# Mutations in an antibody Fv directed at a putative pre-16S rRNA nuclease

Target, a putative pre-16S rRNA nuclease from Gemmataceae: MTLPARGRLLGIDPGTVRIGLAVCDPDRIIASPHGTYERRSPDADAAFFRQLMKAEQIVGFVVGLPISLNDTEGPKAKESREFAMWLTAETGLPVAFSDERFTSSYAEDSLIAAGVRRDKRKGKRDRIAAQFILQAFLDVK

Starting Fv, numbered sequentially along each chain: VH: EVQLVESGGGLVQPGGSLRLSCAASGFDIDDYSIHWVRKAPGKGLEWVARIYPSTGVTRYADSVKGRFTISADTSKNTAYLQMNSLRAEDTAVYYCSRANEQLLFAFDYWGQGTLVTVSS VL: DIQMTQSPSSLSASVGDRVTITCRASQDIKIELAWYQEKPGKAPKLLIYSATSLQSGVPSRFSGSRSGTDFTLTISSLQPEDFATYYCQQTYSEPLTFGQGTKVEIK

Co-folded model of the target and the binder:
């Protein structure tokens, strides 16, 4: 399955506990942070993504793919690919991958540069990392 | 503490306009969707409209589509419902609420409501 | 649009009674149903989300269950503060829709 040429994408920073989320405009120019979702049961997680995709008019997903610096895929990349397969099965929407190396560090640095306090940065970092993942994807295409 | 406070209700003639406000405190409206729900006299709850302030994406019930406009000002942490071409059947208490995505979009906090009366 | 049919419209009960309210969806909505309590002059209060999950701060005498498109709110031992109107709401698709309400009155 390939991404449609137009329409909103949901950028995903997949974590084992928390998932960062970002959304882009329909013309795929600018990614914006959306929020953070804490994983629960598979059924609740599936319902969350089905509702969000309808509510935000999402036509596809961009999932972060952690690749080692020597361009090999480790256990975390395998987990991301399994998440993507599950997401397509539950939503019927296509998933593309984006390199997520150092996105959490970039998100933290961006918040520090903007003067966001340390206690507030934890709540924002996941969605900012998802924003970087999505924006990097948009900038290549 | 999470709070939502509605204001702007009142008496208006048919065909008139009102603007409702929903001032949020204790949370950032950018992190949620904000909804308007109304309760007409002698009737149950009816969903009216919602916005995702972070993206500006909106949806409306068919009964208000084209007459009502939901908006948000994130710098004021406030959502608005502009109601135009009001009709008698729009008479209701109007609540704002937030949908909590973590609770599968259930409305976990509601305001106290503001009364809109549309009458000659 | 998804219709939510709630029954009964009203009921009379005594403190200590077990109370059951049902809500039927016009189509499959999975687990995407919430229950609210409304008291006169007060905003609705969330009781149950995801059909069966108890909201924080809600007493354990409240519970929700699902069988297909039939959903049930149960109050195991009615307390004086539980006399109110109860609404179910589907969160599955927009337009979001509510049941017509069930008024629980003191006998």

All structures and effects on binding described here come from computational prediction, not laboratory measurement.

## CDR-H2 and the light-chain loops

The mutant VH R59->K is examined against the starting design, the initial reference. Predicted binding is essentially unaffected. The CDR-H2 arginine only grazes target K54 and Q57, and lysine makes no lasting contact, so little appears to be at stake. The reference is unchanged.

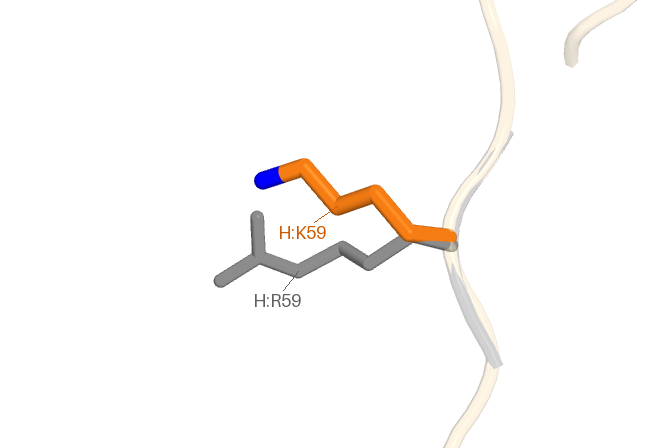
VH R59->K, with the old binder laid onto the new pose and no target residue near enough to draw; close-ups show old side chains in gray, new ones in orange and target residues in blue. Here and below, any dashes link polar atoms that lie close in one sampled model; the discussion ignores those that don't recur across predictions.

Note on VH V57->T with VH F107->L: predicted binding goes up. VH V57 merely brushes target R8, A55 and E56, whereas threonine, similar in size but bearing a hydroxyl, hydrogen-bonds to target E56. Neither residue at VH 107 holds a contact. The new bond is a plausible cause, although the mutations are not tested separately. Both enter the reference.

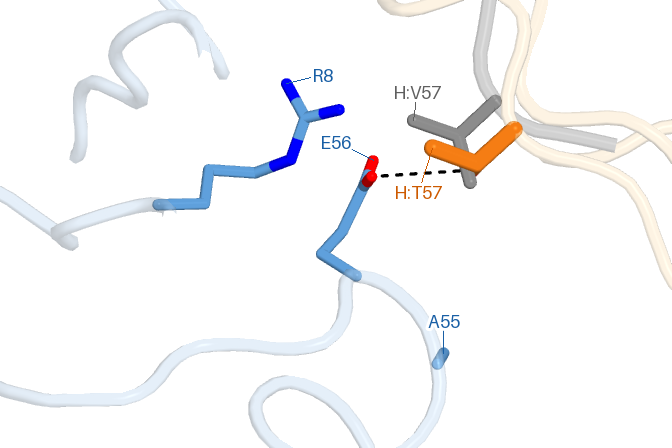
VH V57->T with target R8, A55 and E56.

After VL L96->F, modelled binding improves. The CDR-L3 leucine has no persistent contact, while the larger phenylalanine reaches Q51 on the target helix, perhaps filling spare room. This mutant becomes the reference.

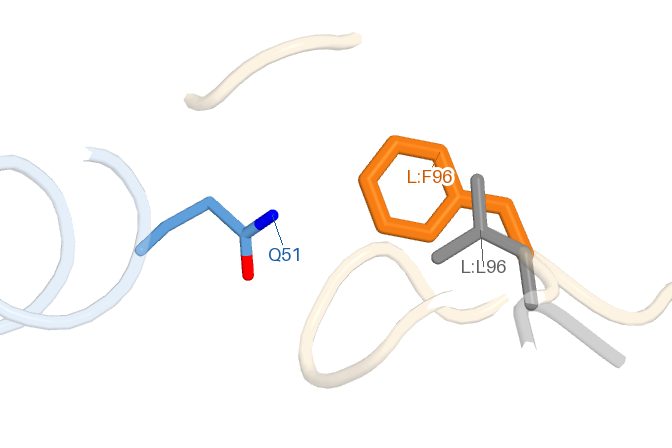
VL L96->F with target Q51.

Here VL E32->D and VL Y92->R are examined together. Predicted binding is greatly diminished. Shortening VL E32 loosens its contact with target A47. VL Y92 makes a backbone hydrogen bond to target K54; arginine loses it and brings positive charge close to target R50 and K54. Repulsion and shorter reach may both contribute, and neither mutation is kept.

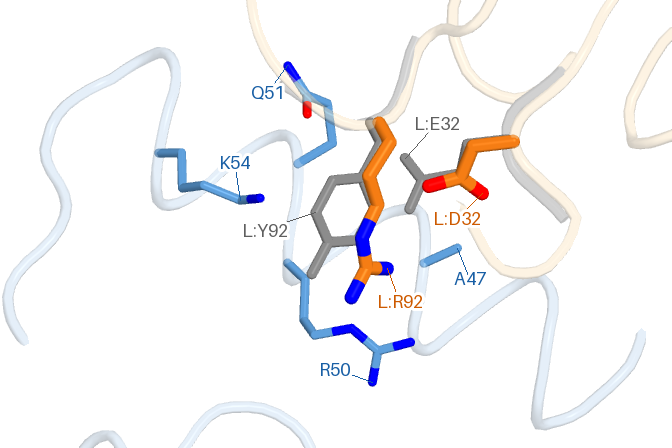
VL Y92->R and VL E32->D with target A47, R50, Q51 and K54.

Note on VH Y52->R with VH P53->A: computed binding goes up. The tyrosine rests against target H34, A55 and E56, while arginine lies along target E56, whose negative charge should suit it. VH 53 stays out of contact, though removing proline may relax the loop. VH R59 also gains a hydrogen bond to the target K54 backbone. Credit cannot be divided, and both mutations are carried forward.

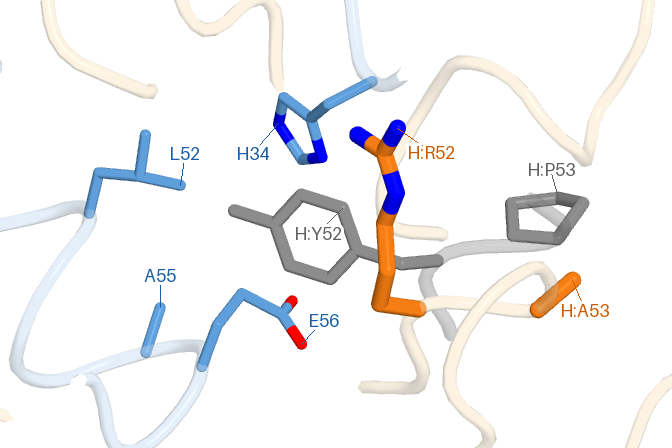
VH Y52->R and VH P53->A with target H34, L52, A55 and E56.

## CDR-H3 and the neighbouring CDR-H2 contacts

With VH E101->Y and VH Q102->F, predicted binding deteriorates sharply. In the reference, VH E101 hydrogen-bonds to target H34 and touches target F48, while VH Q102 lies against target Y37 and E38, bonding to the latter's backbone. The mutant cannot be placed reliably, so its contacts are unknown. Aromatic rings may fit poorly along this target strand, and the pair is discarded.

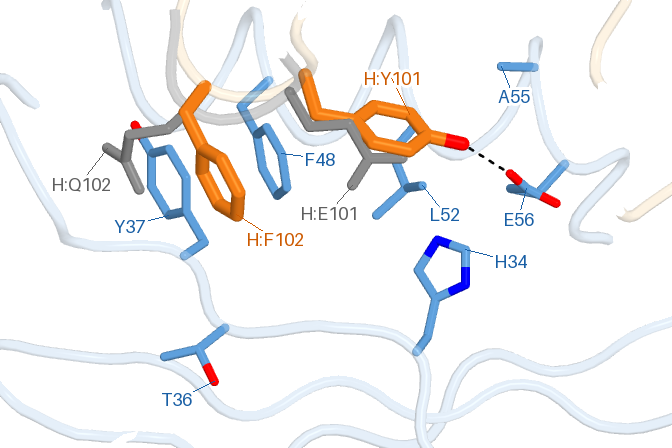
VH Q102->F and VH E101->Y with target H34, T36, Y37, F48, L52, A55 and E56.

The mutant VH L104->F is examined next. Modelled binding is strongly diminished. Leucine sits against A47 and F48 of the target helix, whereas phenylalanine yields no dependable binding geometry. Both are hydrophobic, which suggests that size or shape is the obstacle. Leucine is retained.

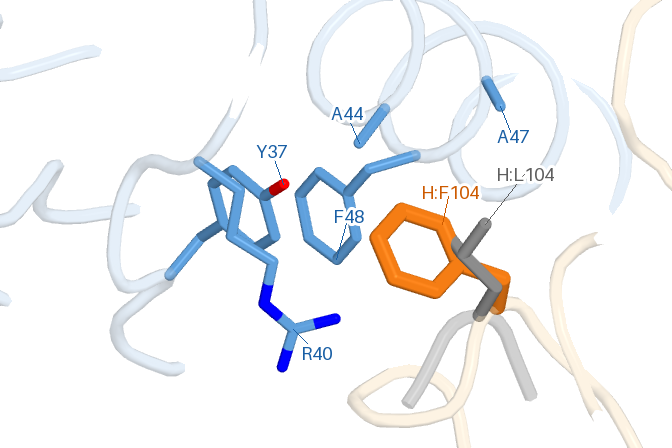
VH L104->F with target Y37, R40, A44, A47 and F48.

Note on VH R52->K with VH T57->S: predicted binding falls steeply. Lysine contacts target H34 in place of E56, and serine only skims target A55 and E56, without threonine's hydrogen bond. VH T55 also loses its close fit against target E56. Although both mutations are conservative, together they appear to loosen the hold on this glutamate. The reference stands.

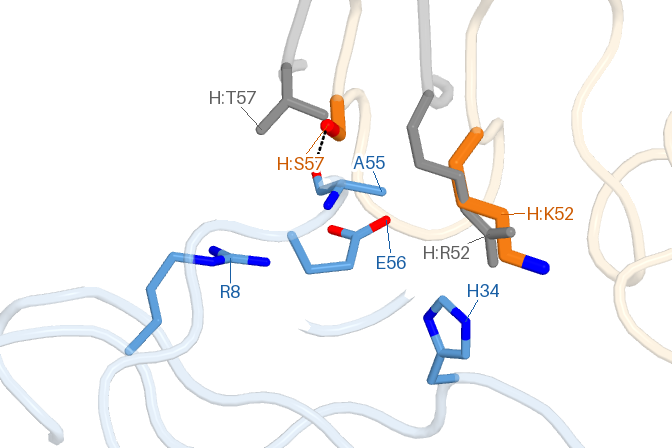
VH R52->K and VH T57->S with target R8, H34, A55 and E56.

After VH E101->F alone, computed binding deteriorates severely. The ring still meets target F48 but gives up glutamate's hydrogen bond and close contact with target H34. Contacts gained by VL Y49 and VL S50 with target R40 do not compensate. The histidine seems to need a polar partner, and glutamate stays.

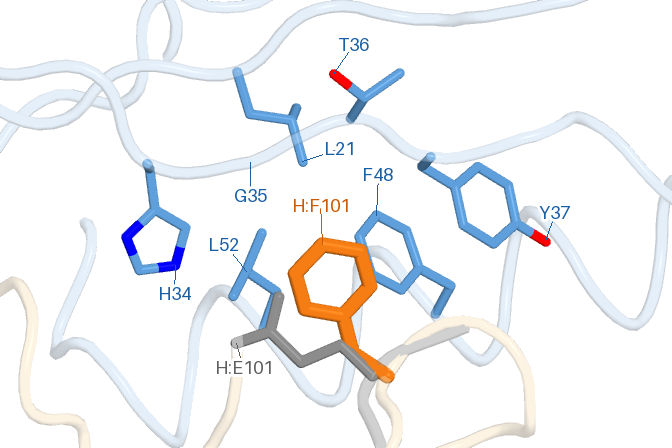
VH E101->F with target L21, H34, G35, T36, Y37, F48 and L52.

Here VH Q102->F is examined alone. Predicted binding is greatly diminished. Phenylalanine lies against target T36, Y37 and F48 but loses glutamine's hydrogen bond to the target E38 backbone. Elsewhere, VH E101 comes near the like-charged target E56, and the salt bridge from VH D31 to target R127 disappears. The ring probably shifts the whole interface, and it is not adopted.

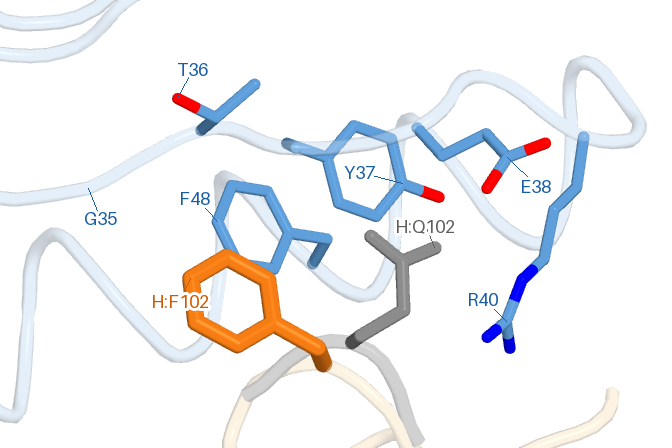
VH Q102->F with target G35, T36, Y37, E38, R40 and F48.

Note on VH F105->L: modelled binding goes up. Phenylalanine touches target Q51 and L52, and leucine only the former, which VL F96 no longer contacts. However, the VH L104 backbone and VL E32 gain hydrogen bonds to target Q51, and the VH Q102 backbone gains one to target R40. The smaller side chain may let the loops settle more favorably. This mutant becomes the reference.

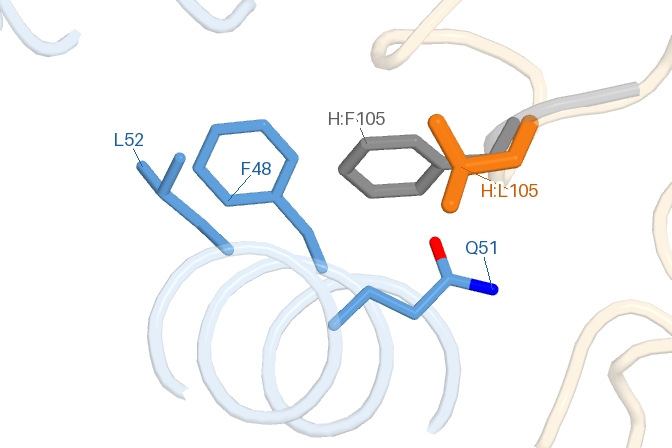
VH F105->L with target F48, Q51 and L52.

With VH R59->Y and VH E101->M, predicted binding deteriorates. Tyrosine loses arginine's hydrogen bond to the target K54 backbone. Methionine lies against target F48, Q51 and L52 but abandons H34, and the salt bridge to target R127 is lost. The result again fits a need for a polar partner at target H34, though either mutation could be responsible. Neither is kept.

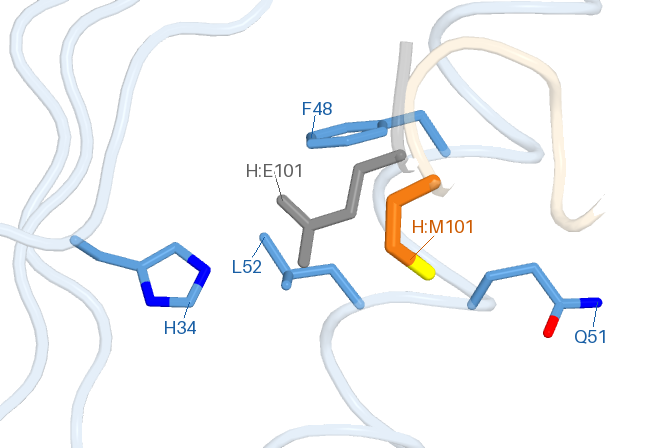
VH E101->M with target H34, F48, Q51 and L52.

## The flanking loops and the target helix

The mutant VH R52->F is examined. Computed binding is diminished. In the current reference, arginine hydrogen-bonds to both the side chain and backbone of target H34 and rests against target E56. Phenylalanine touches target H34 and A55 but cannot form those bonds. This single mutation supports a role for arginine's polar end, and arginine remains.

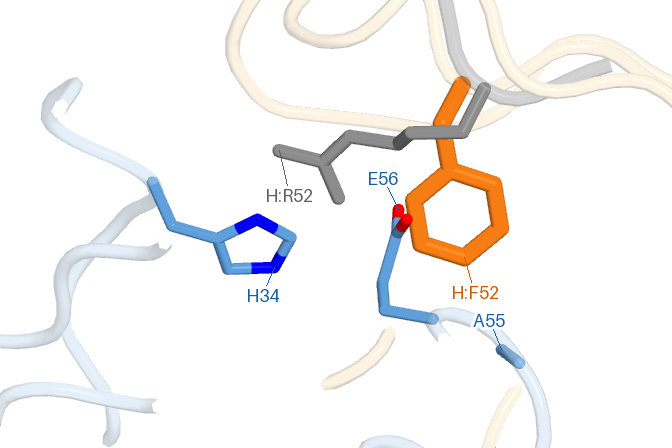
VH R52->F with target H34, A55 and E56.

Note on VH R50->W: predicted binding stays about level. Arginine's hydrogen bond to the target A55 backbone gives way to ring contact with the same residue. VH R59 takes up a bond to that backbone, while VH R52 and VH T57 lose close contact with target E56. Gains and losses may cancel, and the reference is unchanged.

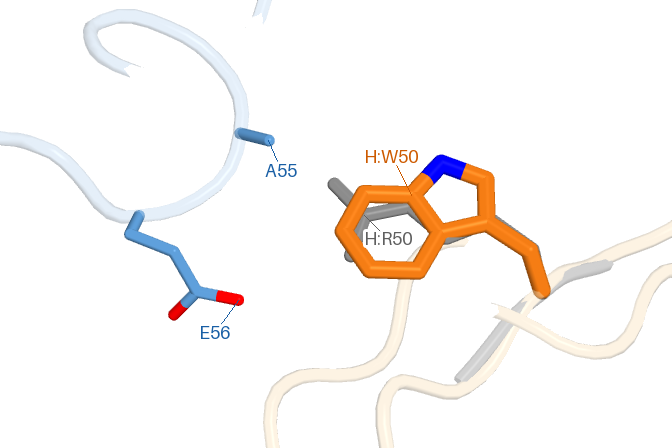
VH R50->W with target A55 and E56.

After VH L104->I with VL S50->T, modelled binding deteriorates. Isoleucine keeps target A47 and F48 but loses target A44 and the backbone hydrogen bond to target Q51. Threonine preserves serine's bond to target R40 and adds contact there. Branching near the VH 104 backbone is the likelier fault, although it is not isolated. Both mutations are dropped.

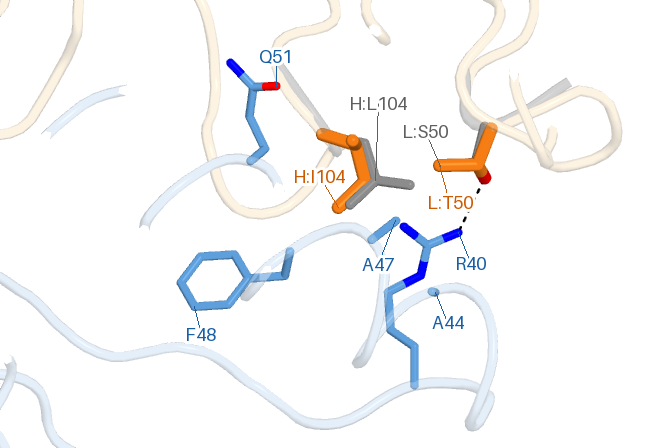
VH L104->I and VL S50->T with target R40, A44, A47, F48 and Q51.

## The complete interface

The best design combines VH Y52->R, P53->A, V57->T, F105->L and F107->L with VL L96->F. It is predicted to bind far better than the starting Fv, with a confidently modelled interface.

Final sequence: VH: EVQLVESGGGLVQPGGSLRLSCAASGFDIDDYSIHWVRKAPGKGLEWVARIRASTGTTRYADSVKGRFTISADTSKNTAYLQMNSLRAEDTAVYYCSRANEQLLLALDYWGQGTLVTVSS VL: DIQMTQSPSSLSASVGDRVTITCRASQDIKIELAWYQEKPGKAPKLLIYSATSLQSGVPSRFSGSRSGTDFTLTISSLQPEDFATYYCQQTYSEPFTFGQGTKVEIK

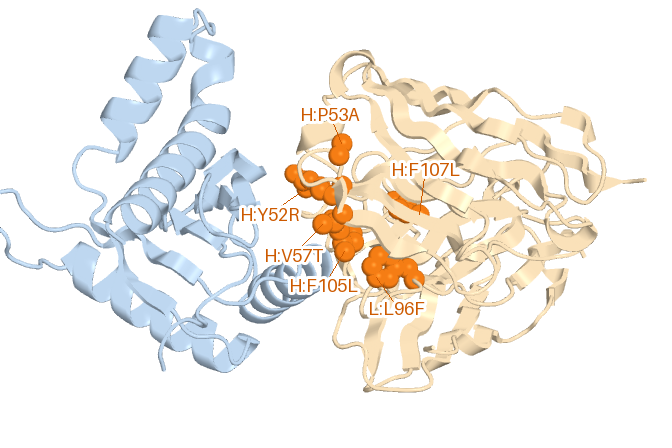
The final complex, with the target in pale blue, the binder in pale orange and side chains that differ from the start as orange spheres.

The predictions favor polar partners along the target strand: VH E101 for target H34 and VH Q102 for the target E38 backbone. VH R52 spans target H34 and E56, and the hydroxyls of VH T55 and VH T57 also engage that glutamate. On the target helix, leucine is preferred at VH 104, against A44, A47 and F48, and at VH 105, beside Q51, which takes hydrogen bonds from both chains. Acidic VH D31 and VL E32 pair with target R127 and R50, respectively, while VH 50 accepts either arginine or tryptophan.

The predictions disfavor phenylalanine at VH 52, 101, 102 and 104. Evidence from paired mutations also cautions against positive charge near target R50 and K54, shortening VL E32, and trimming the side chains around target E56.